Design review of a minibinder against urease accessory protein UreE

The binder covers a mixed surface on UreE from Bacillaceae, where a helix with an exposed phenylalanine runs through a short loop into a beta strand, surrounded by histidines and charged side chains. The binder is a helical protein of 75 residues that meets this surface with its first two helices. All structures and effects described here are computed predictions, and none has been measured in an experiment.

Target sequence: MLIERIETNIENMEKEEIFRRHIEKVYLESDLLVKRIQRVTTDHGREIGIRLKDPRDLVAGDVLFMDEKNMIVIDVVADDLLVICPRSIKEMGTIAHQLGNRHLPAQFEEDVMMVQFDYLVEELLKELEIPYIREDRKVKQAFRHIGHSHGS

Starting binder: SPGLPEEEYEALVENYVDALEEGDEELMDELIEALEELWFKHNGKDPNNPEDQAEFERFLEEFLEEARRRYEARQ

Here is the predicted structure of the unmutated complex.
């Protein structure tokens, strides 16, 4: 089976439409979401080729295949994360600037910054007394390095 | 007695067993909510009617028992 486009994402579907179909999952490590060409295996042992023409990354919940009876959906393996919970804009600015200087990819939600676990980052958070939690969490999209700005 | 179309029932019970194997309690709850909505829609019943609710609850007990049987068979 060869997949050349994403049908939709489950976030855009009503739950009844999703669950009335049998769901097969493709579990991907988060860093594989950027690969638009790869071979994957579903949780039911089905081998699938992915070769996307769309220039965007895969995201959690992307529907690779859908018919009347079945769906094949991307699910993401949980990452070991530091979920950084700054108490103020100053704390967020401080930690984001320091981790950005270290070229660490990050994701942000309303009040939190998330990075993949790194011992030195945890030690820095303790030293700065910035609140954080270490936990396994499924991310929706890959951690990407901020694109290089080249002063050619 | 009233139920669901065979294909939808099979999908829901298999999805529930898969969720049970993974210990995904949130997904299990979502599947039950979807089961309820599909059942009332399919049978043209009223969720606010106590007799119709009791009928759904009996169907749900049978659904969960079938899911448990399939789960145990996979072990």
């Amino acid at each position: 089976m060869l997949i050349e486009r994403i049908e939709t994402n489950i976030e855009n579907m009503e739950k009844e439409e999703i669950f009335r179909r049998h769901i097969e999952k493709v579990y991907l490590e988060s860093d594989l979401l950027v690969k638009r060409i790869q071979r994957v295996t579903t949780d039911h042992g089905r081998e699938i080729g992915i070769r996307l023409k769309d220039p965007r990354d895969l995201v959690a919940g992307d529907v690779l295949f859908m018919d009347e009876k079945n769906m094949i959906v991307i699910d993401v393996v949980a990452d070991d994360l530091l979920v950084i919970c700054p108490r103020s804009i100053k704390e967020m600015g401080t930690i984001a600037h320091q981790l950005g200087n270290r070229h660490l990819p990050a994701q942000f939600e309303e009040d939190v910054m998330m990075v993949q676990f790194d011992y030195l980052v945890e030690e820095l958070l303790k030293e700065l007394e910035i609140p954080y939690i270490r936990e396994d969490r499924k991310v929706k999209q890959a951690f990407r390095h901020i694109g290089h700005s080249h002063g050619s | 007695s009233p139920g669901l179309p065979e294909e939808e029932y099979e999908a829901l019970v298999e999805n529930y067993v898969d969720a049970l194997e993974e210990g995904d309690e949130e997904l299990m709850d979502e599947l039950i909510e979807a089961l309820e909505e599909l059942w009332f829609k399919h049978n043209g019943k009223d969720p606010n009617n106590p007799e119709d609710q009791a009928e759904f609850e009996r169907f749900l007990e049978e659904f969960l028992e079938e899911a448990r049987r399939r789960y145990e068979a996979r072990q």

Each variant is compared with the parent sequence, meaning the best design at that point. Swaps are always in the binder, and because they come in groups, an outcome belongs to the whole group.

The first variant makes A11W and N15V in helix 1. Binder A11 rests against target R21 and H22, while N15 hydrogen-bonds to the target backbone at F19, R21 and I23. The variant shows far poorer predicted binding, and no reliable pose emerges. Tryptophan may not fit where alanine sat, and a valine side chain cannot form asparagine's hydrogen bonds.

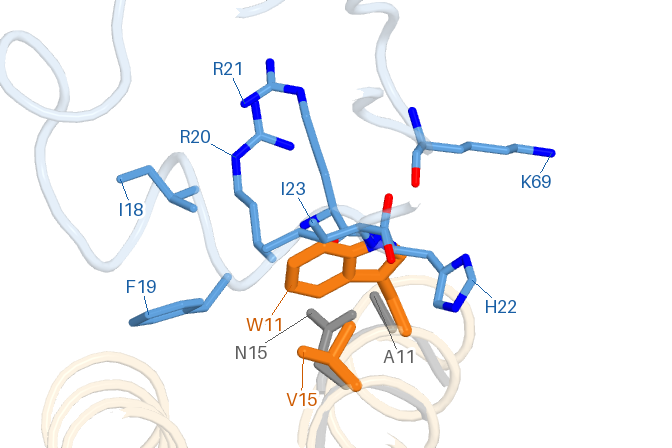
A11W and N15V laid onto the parent's pose near target F19, R21, H22 and I23, with old side chains gray, new ones orange and target residues blue. Dashes in these pictures mark polar contacts in a single prediction; the text goes by what most predictions agree on, which may be fewer bonds.

L12F, L27V and A34Q alter binder residues that all lie against target F19. When they are introduced into the parent sequence, predicted binding is weakened. The binder cannot be placed with confidence, but changing several shapes around one aromatic ring could plausibly spoil the fit.

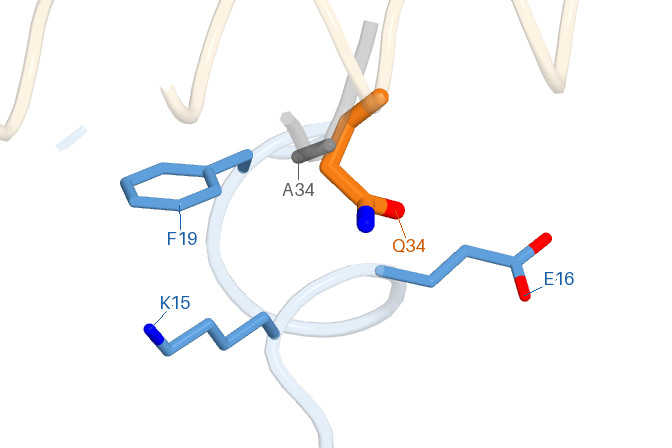
A34Q beside target K15, E16 and F19.

L12F is next combined with E14S and D18L. Binder L12 contacts target F19, E14 grazes target H22, and D18 only brushes target H22, I23 and H44. The predicted verdict is worse binding, with no dependable pose. The recurrence of L12F hints that a ring is too bulky there, though it is never tested alone.

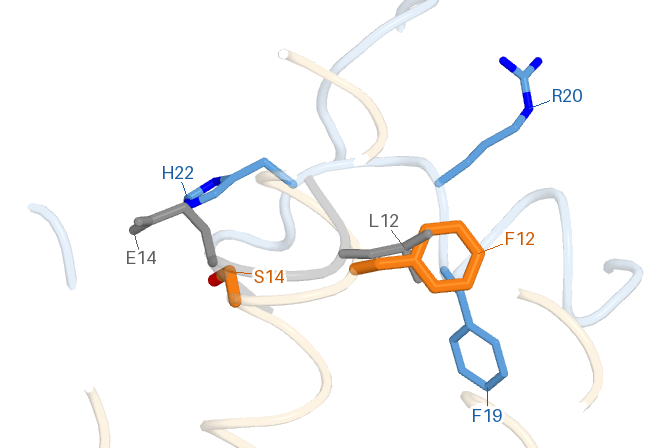
L12F and E14S with target F19, R20 and H22.

L12A, D18F and L31M replace two leucines touching target F19 and the aspartate near target H22 and H44. Assessed against the parent sequence, the variant is predicted to bind far worse. Its position on the target is uncertain. Alanine probably leaves F19 less covered, and phenylalanine may suit the polar surroundings of binder position 18 poorly.

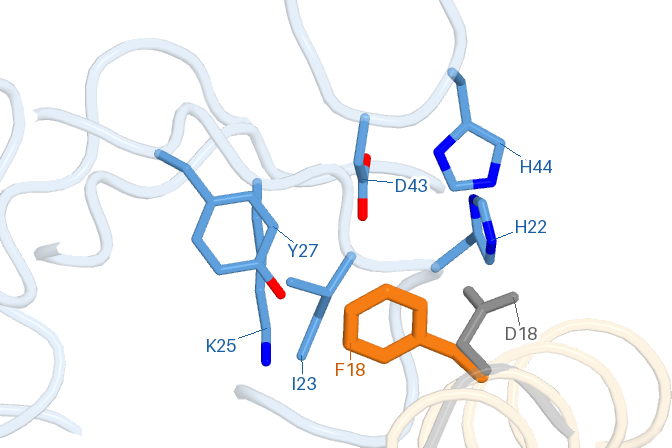
D18F laid onto the parent's pose near target H22, I23, D43 and H44.

D18N, E30Y and L38D change the lightly engaged D18, the glutamate that touches target F19 and forms a salt bridge with K15, and the leucine against target E16. Built into the parent sequence, they greatly loosen modelled binding. There is no trustworthy pose to inspect, but an aspartate beside target E16 would be expected to repel it.

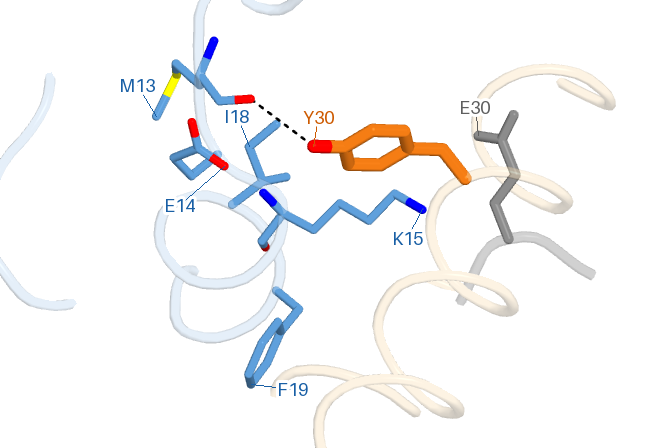
E30Y near target K15, I18 and F19.

E22V and L27K come next. Binder E22 forms a salt bridge with target K25 and a hydrogen bond with target Y27, close to the like charge of target D43, while L27 touches target F19. Predicted affinity comes out far behind the parent's, and the pose is unresolved. Removing the acidic partner of target K25 while adding a positive charge nearby is a likely cost.

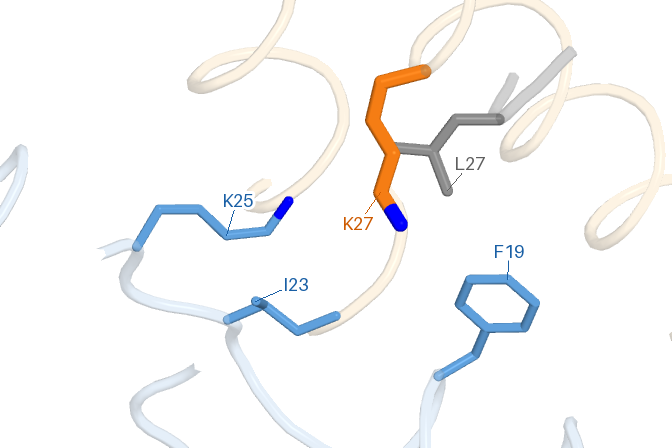
L27K with target F19, I23 and K25.

E8Q, E14V and L27M replace residues that respectively contact target R20, graze H22 and contact F19. The variant shows essentially unchanged predicted binding and is not kept. Binder Q8 only skims target E16 and F19, V14 settles against H22, and M27 turns to K25, which also gains a salt bridge from binder D24. Binder N15 loses its bond to the F19 backbone, so gains and losses may cancel.

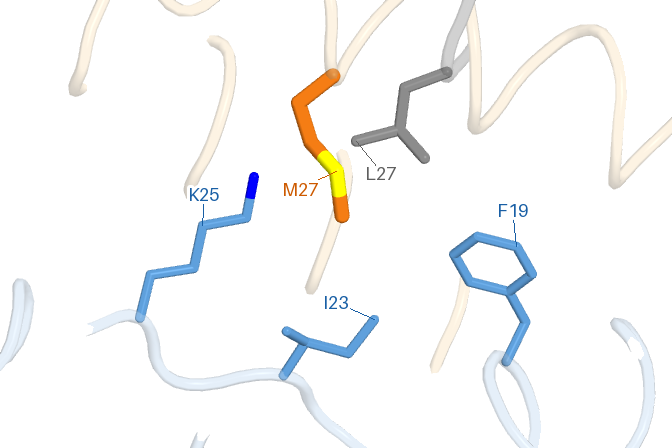
L27M with target F19, I23 and K25.

E30M, L31F and E37Q all fall in helix 2. Binder E30 pairs with target K15, both E30 and L31 touch target F19, and E37 sits against the like charge of target E16. When these swaps enter the parent sequence, predicted binding is greatly weakened. No convincing pose remains, though the larger ring at position 31 may crowd F19.

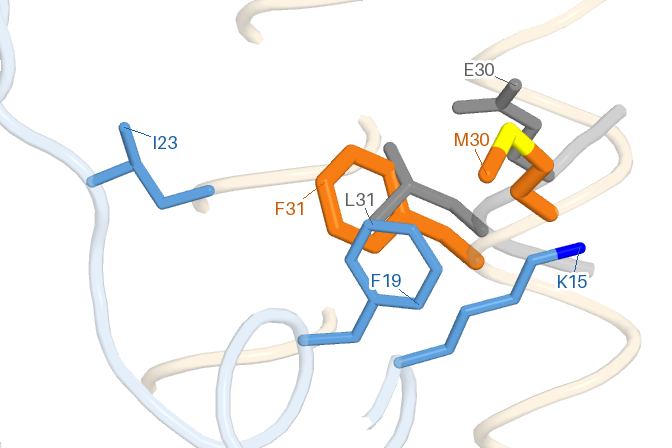
E30M and L31F with target K15, F19 and I23.

E30Q and E37V remove the same two negative charges, one paired with target K15 and the other close to target E16. The predicted verdict is steady binding, and the parent stays. Binder Q30 keeps the F19 contact without the salt bridge, and V37 lies against E16. Either that bridge matters little, or relief of repulsion at position 37 offsets its loss. This tolerance adds to the suspicion of L31F in the previous variant.

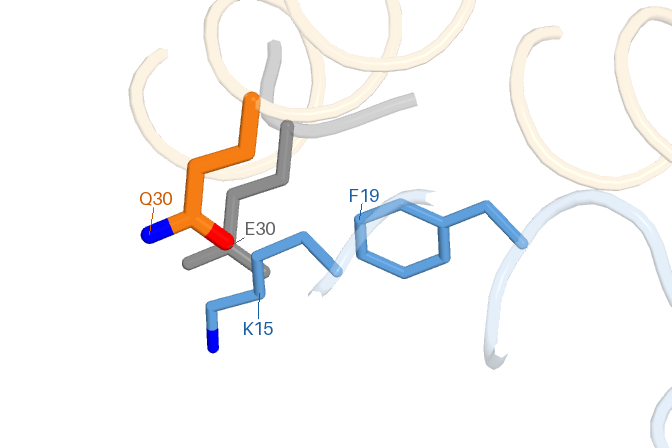
E30Q with target K15 and F19.

E30A and A34M shorten the partner of target K15 and lengthen an alanine that rests on target F19. Set against the parent sequence, the variant's computed binding is judged worse. Its placement is unreliable, but as with A34Q, there may be too little room beside F19 for a long side chain.

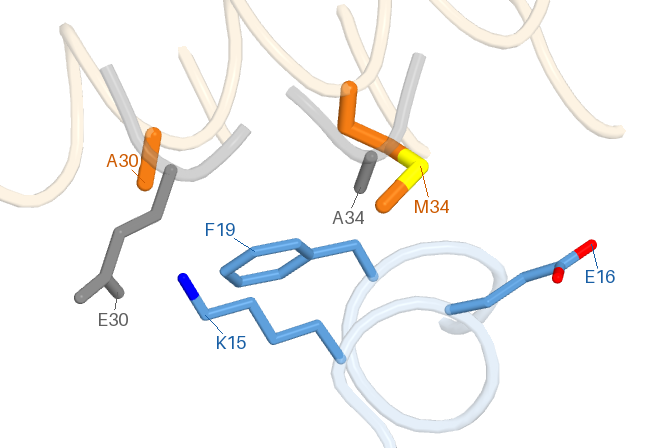
A34M and E30A with target K15, E16 and F19.

L12V and L31S shrink two leucines that meet target F19 from different helices. Engineered into the parent sequence, they sharply loosen predicted binding and leave the pose in doubt. A shorter valine and a small polar serine probably fail to bury the ring, and may also weaken the packing between the helices.

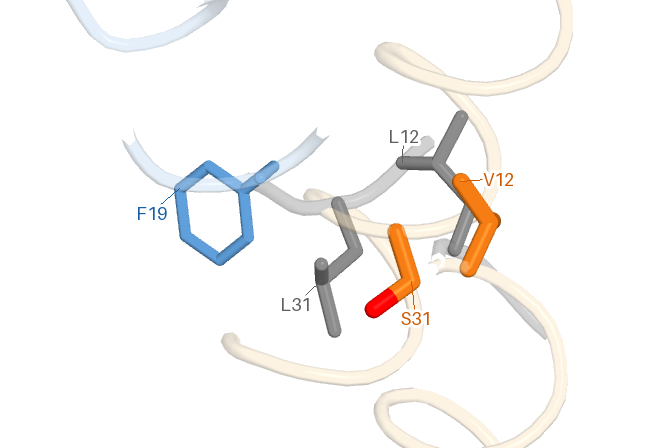
L12V and L31S around target F19.

E7D and E8I, early in helix 1, come with Q53R in helix 3. Binder E7 forms a salt bridge with target K69, E8 leans on target R20, and Q53 has no lasting contact with the target. Predicted affinity comes out ahead, and this becomes the parent sequence. Binder D7 touches K69 without the bridge, I8 lies along R20, and binder K41 gains a salt bridge with target E16. Isoleucine may suit the hydrocarbon stretch of the arginine, and a less negative binder may sit more easily near E16.

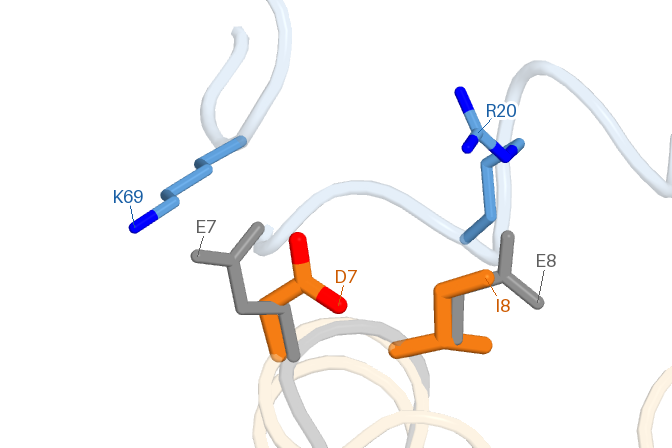
E7D and E8I with target R20 and K69.

V13A and L27Q replace a valine with no consistent target contact and a leucine against target F19. The variant shows better predicted binding, and both swaps are carried forward. Binder Q27 hydrogen-bonds to target K25, D7 leaves target K69 for a salt bridge with R20, and I8 reaches target E16. Binder A11 trades target H22 for R20, while N15 gives up its bond to the F19 backbone. Helix 1 appears to reseat, which either swap could cause.

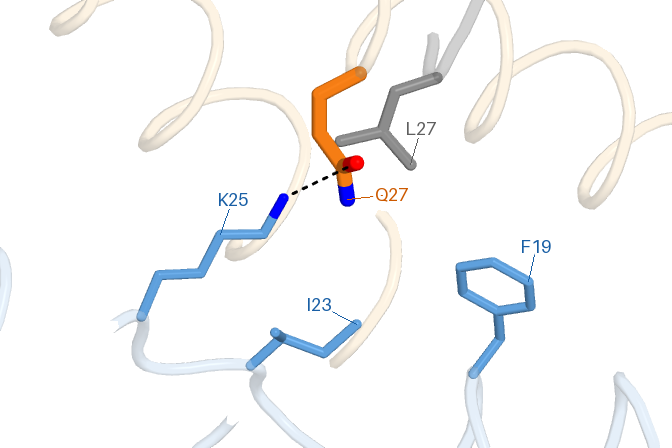
L27Q with target F19, I23 and K25.

D24L, E30T and E37H follow. In the current parent, binder loop residue D24 hydrogen-bonds to target Y27 near the like charge of D75, E30 touches target F19, and E37 now holds the salt bridge with target K15. With these swaps introduced, predicted binding is much weaker and the binder finds no reliable position. The loss of two polar links at once is a plausible cause.

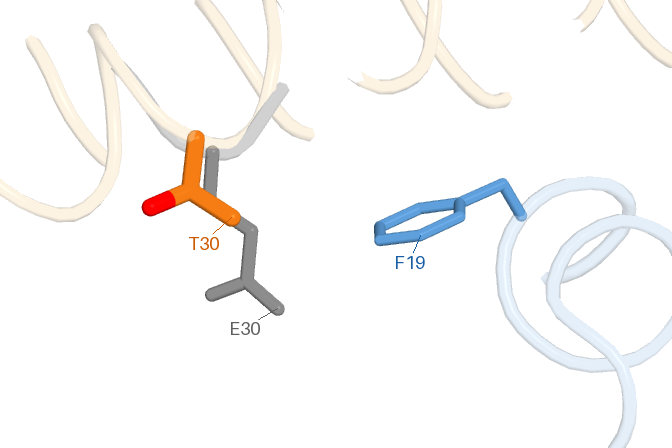
E30T laid onto the parent's pose beside target F19.

D7A, I8Y and Q27N revisit the salt bridge to target R20, the packing against target E16 and R20, and the hydrogen bond to target K25. The predicted verdict is far worse binding. Binder A7 and N27 hardly reach their former partners, although Y8 spreads across target E16, F19 and R20. Binder H42 also loses a hydrogen bond to E16. The extra aromatic contact apparently cannot make up for the lost polar interactions.

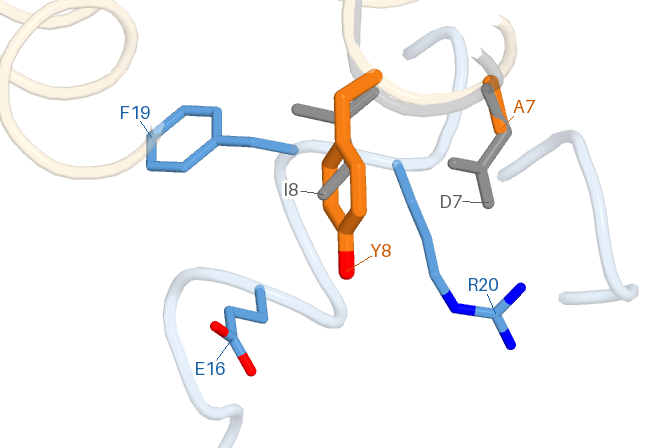
I8Y and D7A with target E16, F19 and R20.

M28Q and L35M in helix 2 and E65A in helix 3 change residues that make no stable contact with the target. Compared with the parent sequence, the variant's modelled binding is judged better, and it becomes the new parent. The new side chains also stay off the target. Binder E14 now rests on target H22, and D24 is no longer close to target D75, but the contacts do not clearly explain the gain.

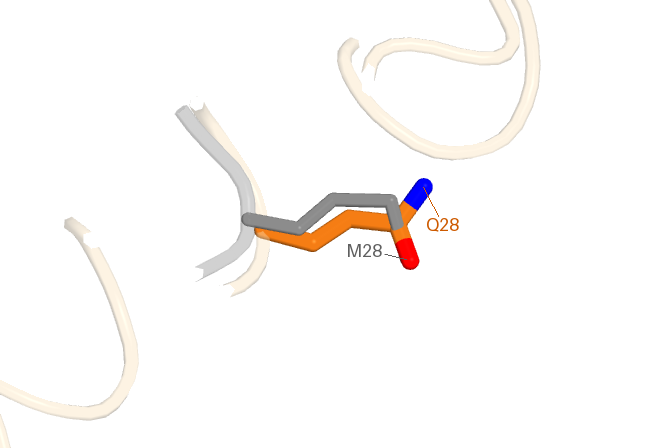
M28Q, with no target residue near enough to be drawn.

E14T, A34P and L38Y replace residues lying against target H22, F19 and E16, respectively. Placed in the parent sequence, they greatly loosen predicted binding. Binder T14 and P34 keep their partners and Y38 moves onto F19, but binder L31 loses F19 and D7 loses its bridge to target R20. Proline lacks the backbone hydrogen a helix needs and may distort helix 2, while tyrosine may compete for space at the ring.

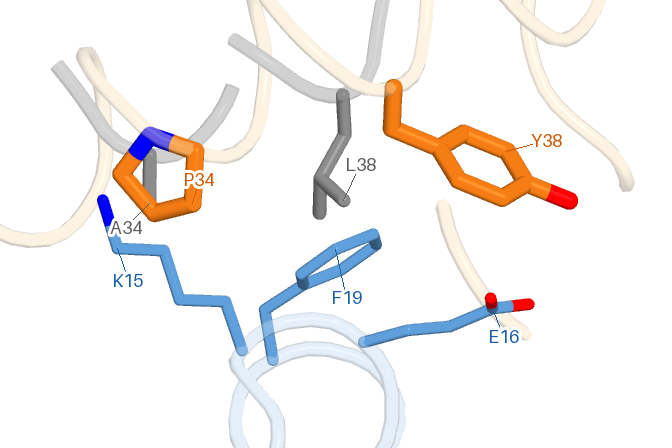
L38Y and A34P with target K15, E16 and F19.

Q27Y, L38M and H42N run along helix 2. Binder Q27 hydrogen-bonds to target K25, L38 touches target E16, and H42 hydrogen-bonds to that same glutamate. Predicted affinity comes out ahead, and the swaps are kept. Binder Y27 lies against K25, M38 spans target K15, E16 and F19, and N42 makes no persistent contact. Binder D18 and E22 also gain packing against target H44 and Y27. Flexible methionine probably follows the target helix well, and the broader packing may outweigh the lost hydrogen bonds.

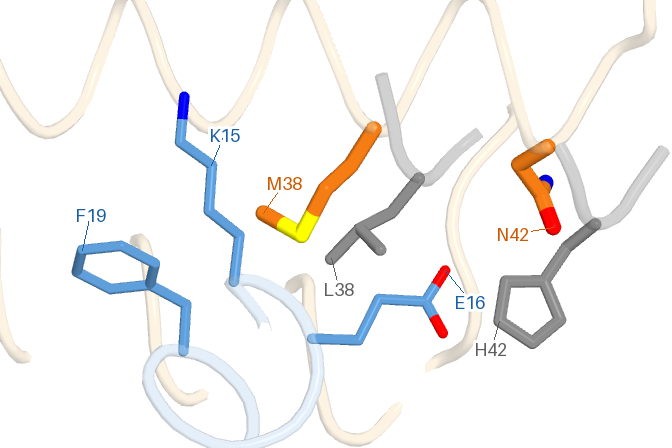
L38M and H42N with target K15, E16 and F19.

E14Q, N15V and M38V change the glutamate on target H22, the asparagine bonded to the target backbone at R21 and I23, and the methionine across target K15, E16 and F19. The variant shows far poorer predicted binding, without a credible pose. Valine can neither supply the side-chain hydrogen bonds at position 15 nor match methionine's reach at 38. Both variants containing N15V fare very badly, which suggests that the asparagine matters, although neither isolates it.

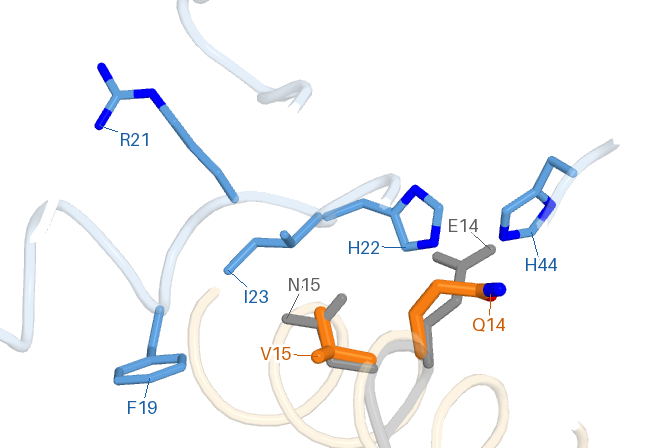
N15V and E14Q laid onto the parent's pose near target R21, H22 and I23.

The best design overall is the variant that adds Q27Y, L38M and H42N, and it is predicted to bind far better than the start, with a confidently modelled interface. Relative to the starting binder it carries E7D, E8I, V13A, L27Y, M28Q, L35M, L38M, H42N, Q53R and E65A.

Final binder: SPGLPEDIYEALAENYVDALEEGDEEYQDELIEAMEEMWFKNNGKDPNNPEDRAEFERFLEEFLAEARRRYEARQ

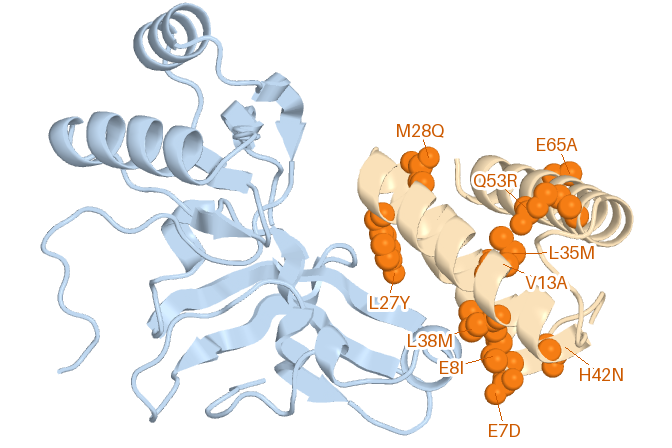
The whole final complex, with the target pale blue, the binder pale orange and side chains that differ from the start as orange spheres.

The predictions favor a binder that surrounds target F19 with well-fitted nonpolar side chains: leucines at 12 and 31, alanine at 34 and a flexible methionine at 38. Beside this cluster they favor asparagine at 15, bonded to the target backbone at R21 and I23, and a small residue at 11. Target R20 is served by an aspartate at 7 for its charge and an isoleucine at 8 for its hydrocarbon stretch.

Around the rim, the favored design pairs binder D18 with target H22 and H44, binder D24 with target Y27 and K138, binder E26 with the K138 backbone, and binder E37 with target K15. Position 27 does well with glutamine or tyrosine, both able to reach target K25. Positions away from the interface also merit attention, since one predicted gain comes entirely from them.

With the caution that every swap is judged in company, the predictions argue against shrinking the leucines at 12 and 31 or making them aromatic, adding bulk at 11 or 34, putting proline at 34 and placing valine at 15. They also disfavor a new charge facing its like, such as lysine at 27 near target K25 or aspartate at 38 near target E16.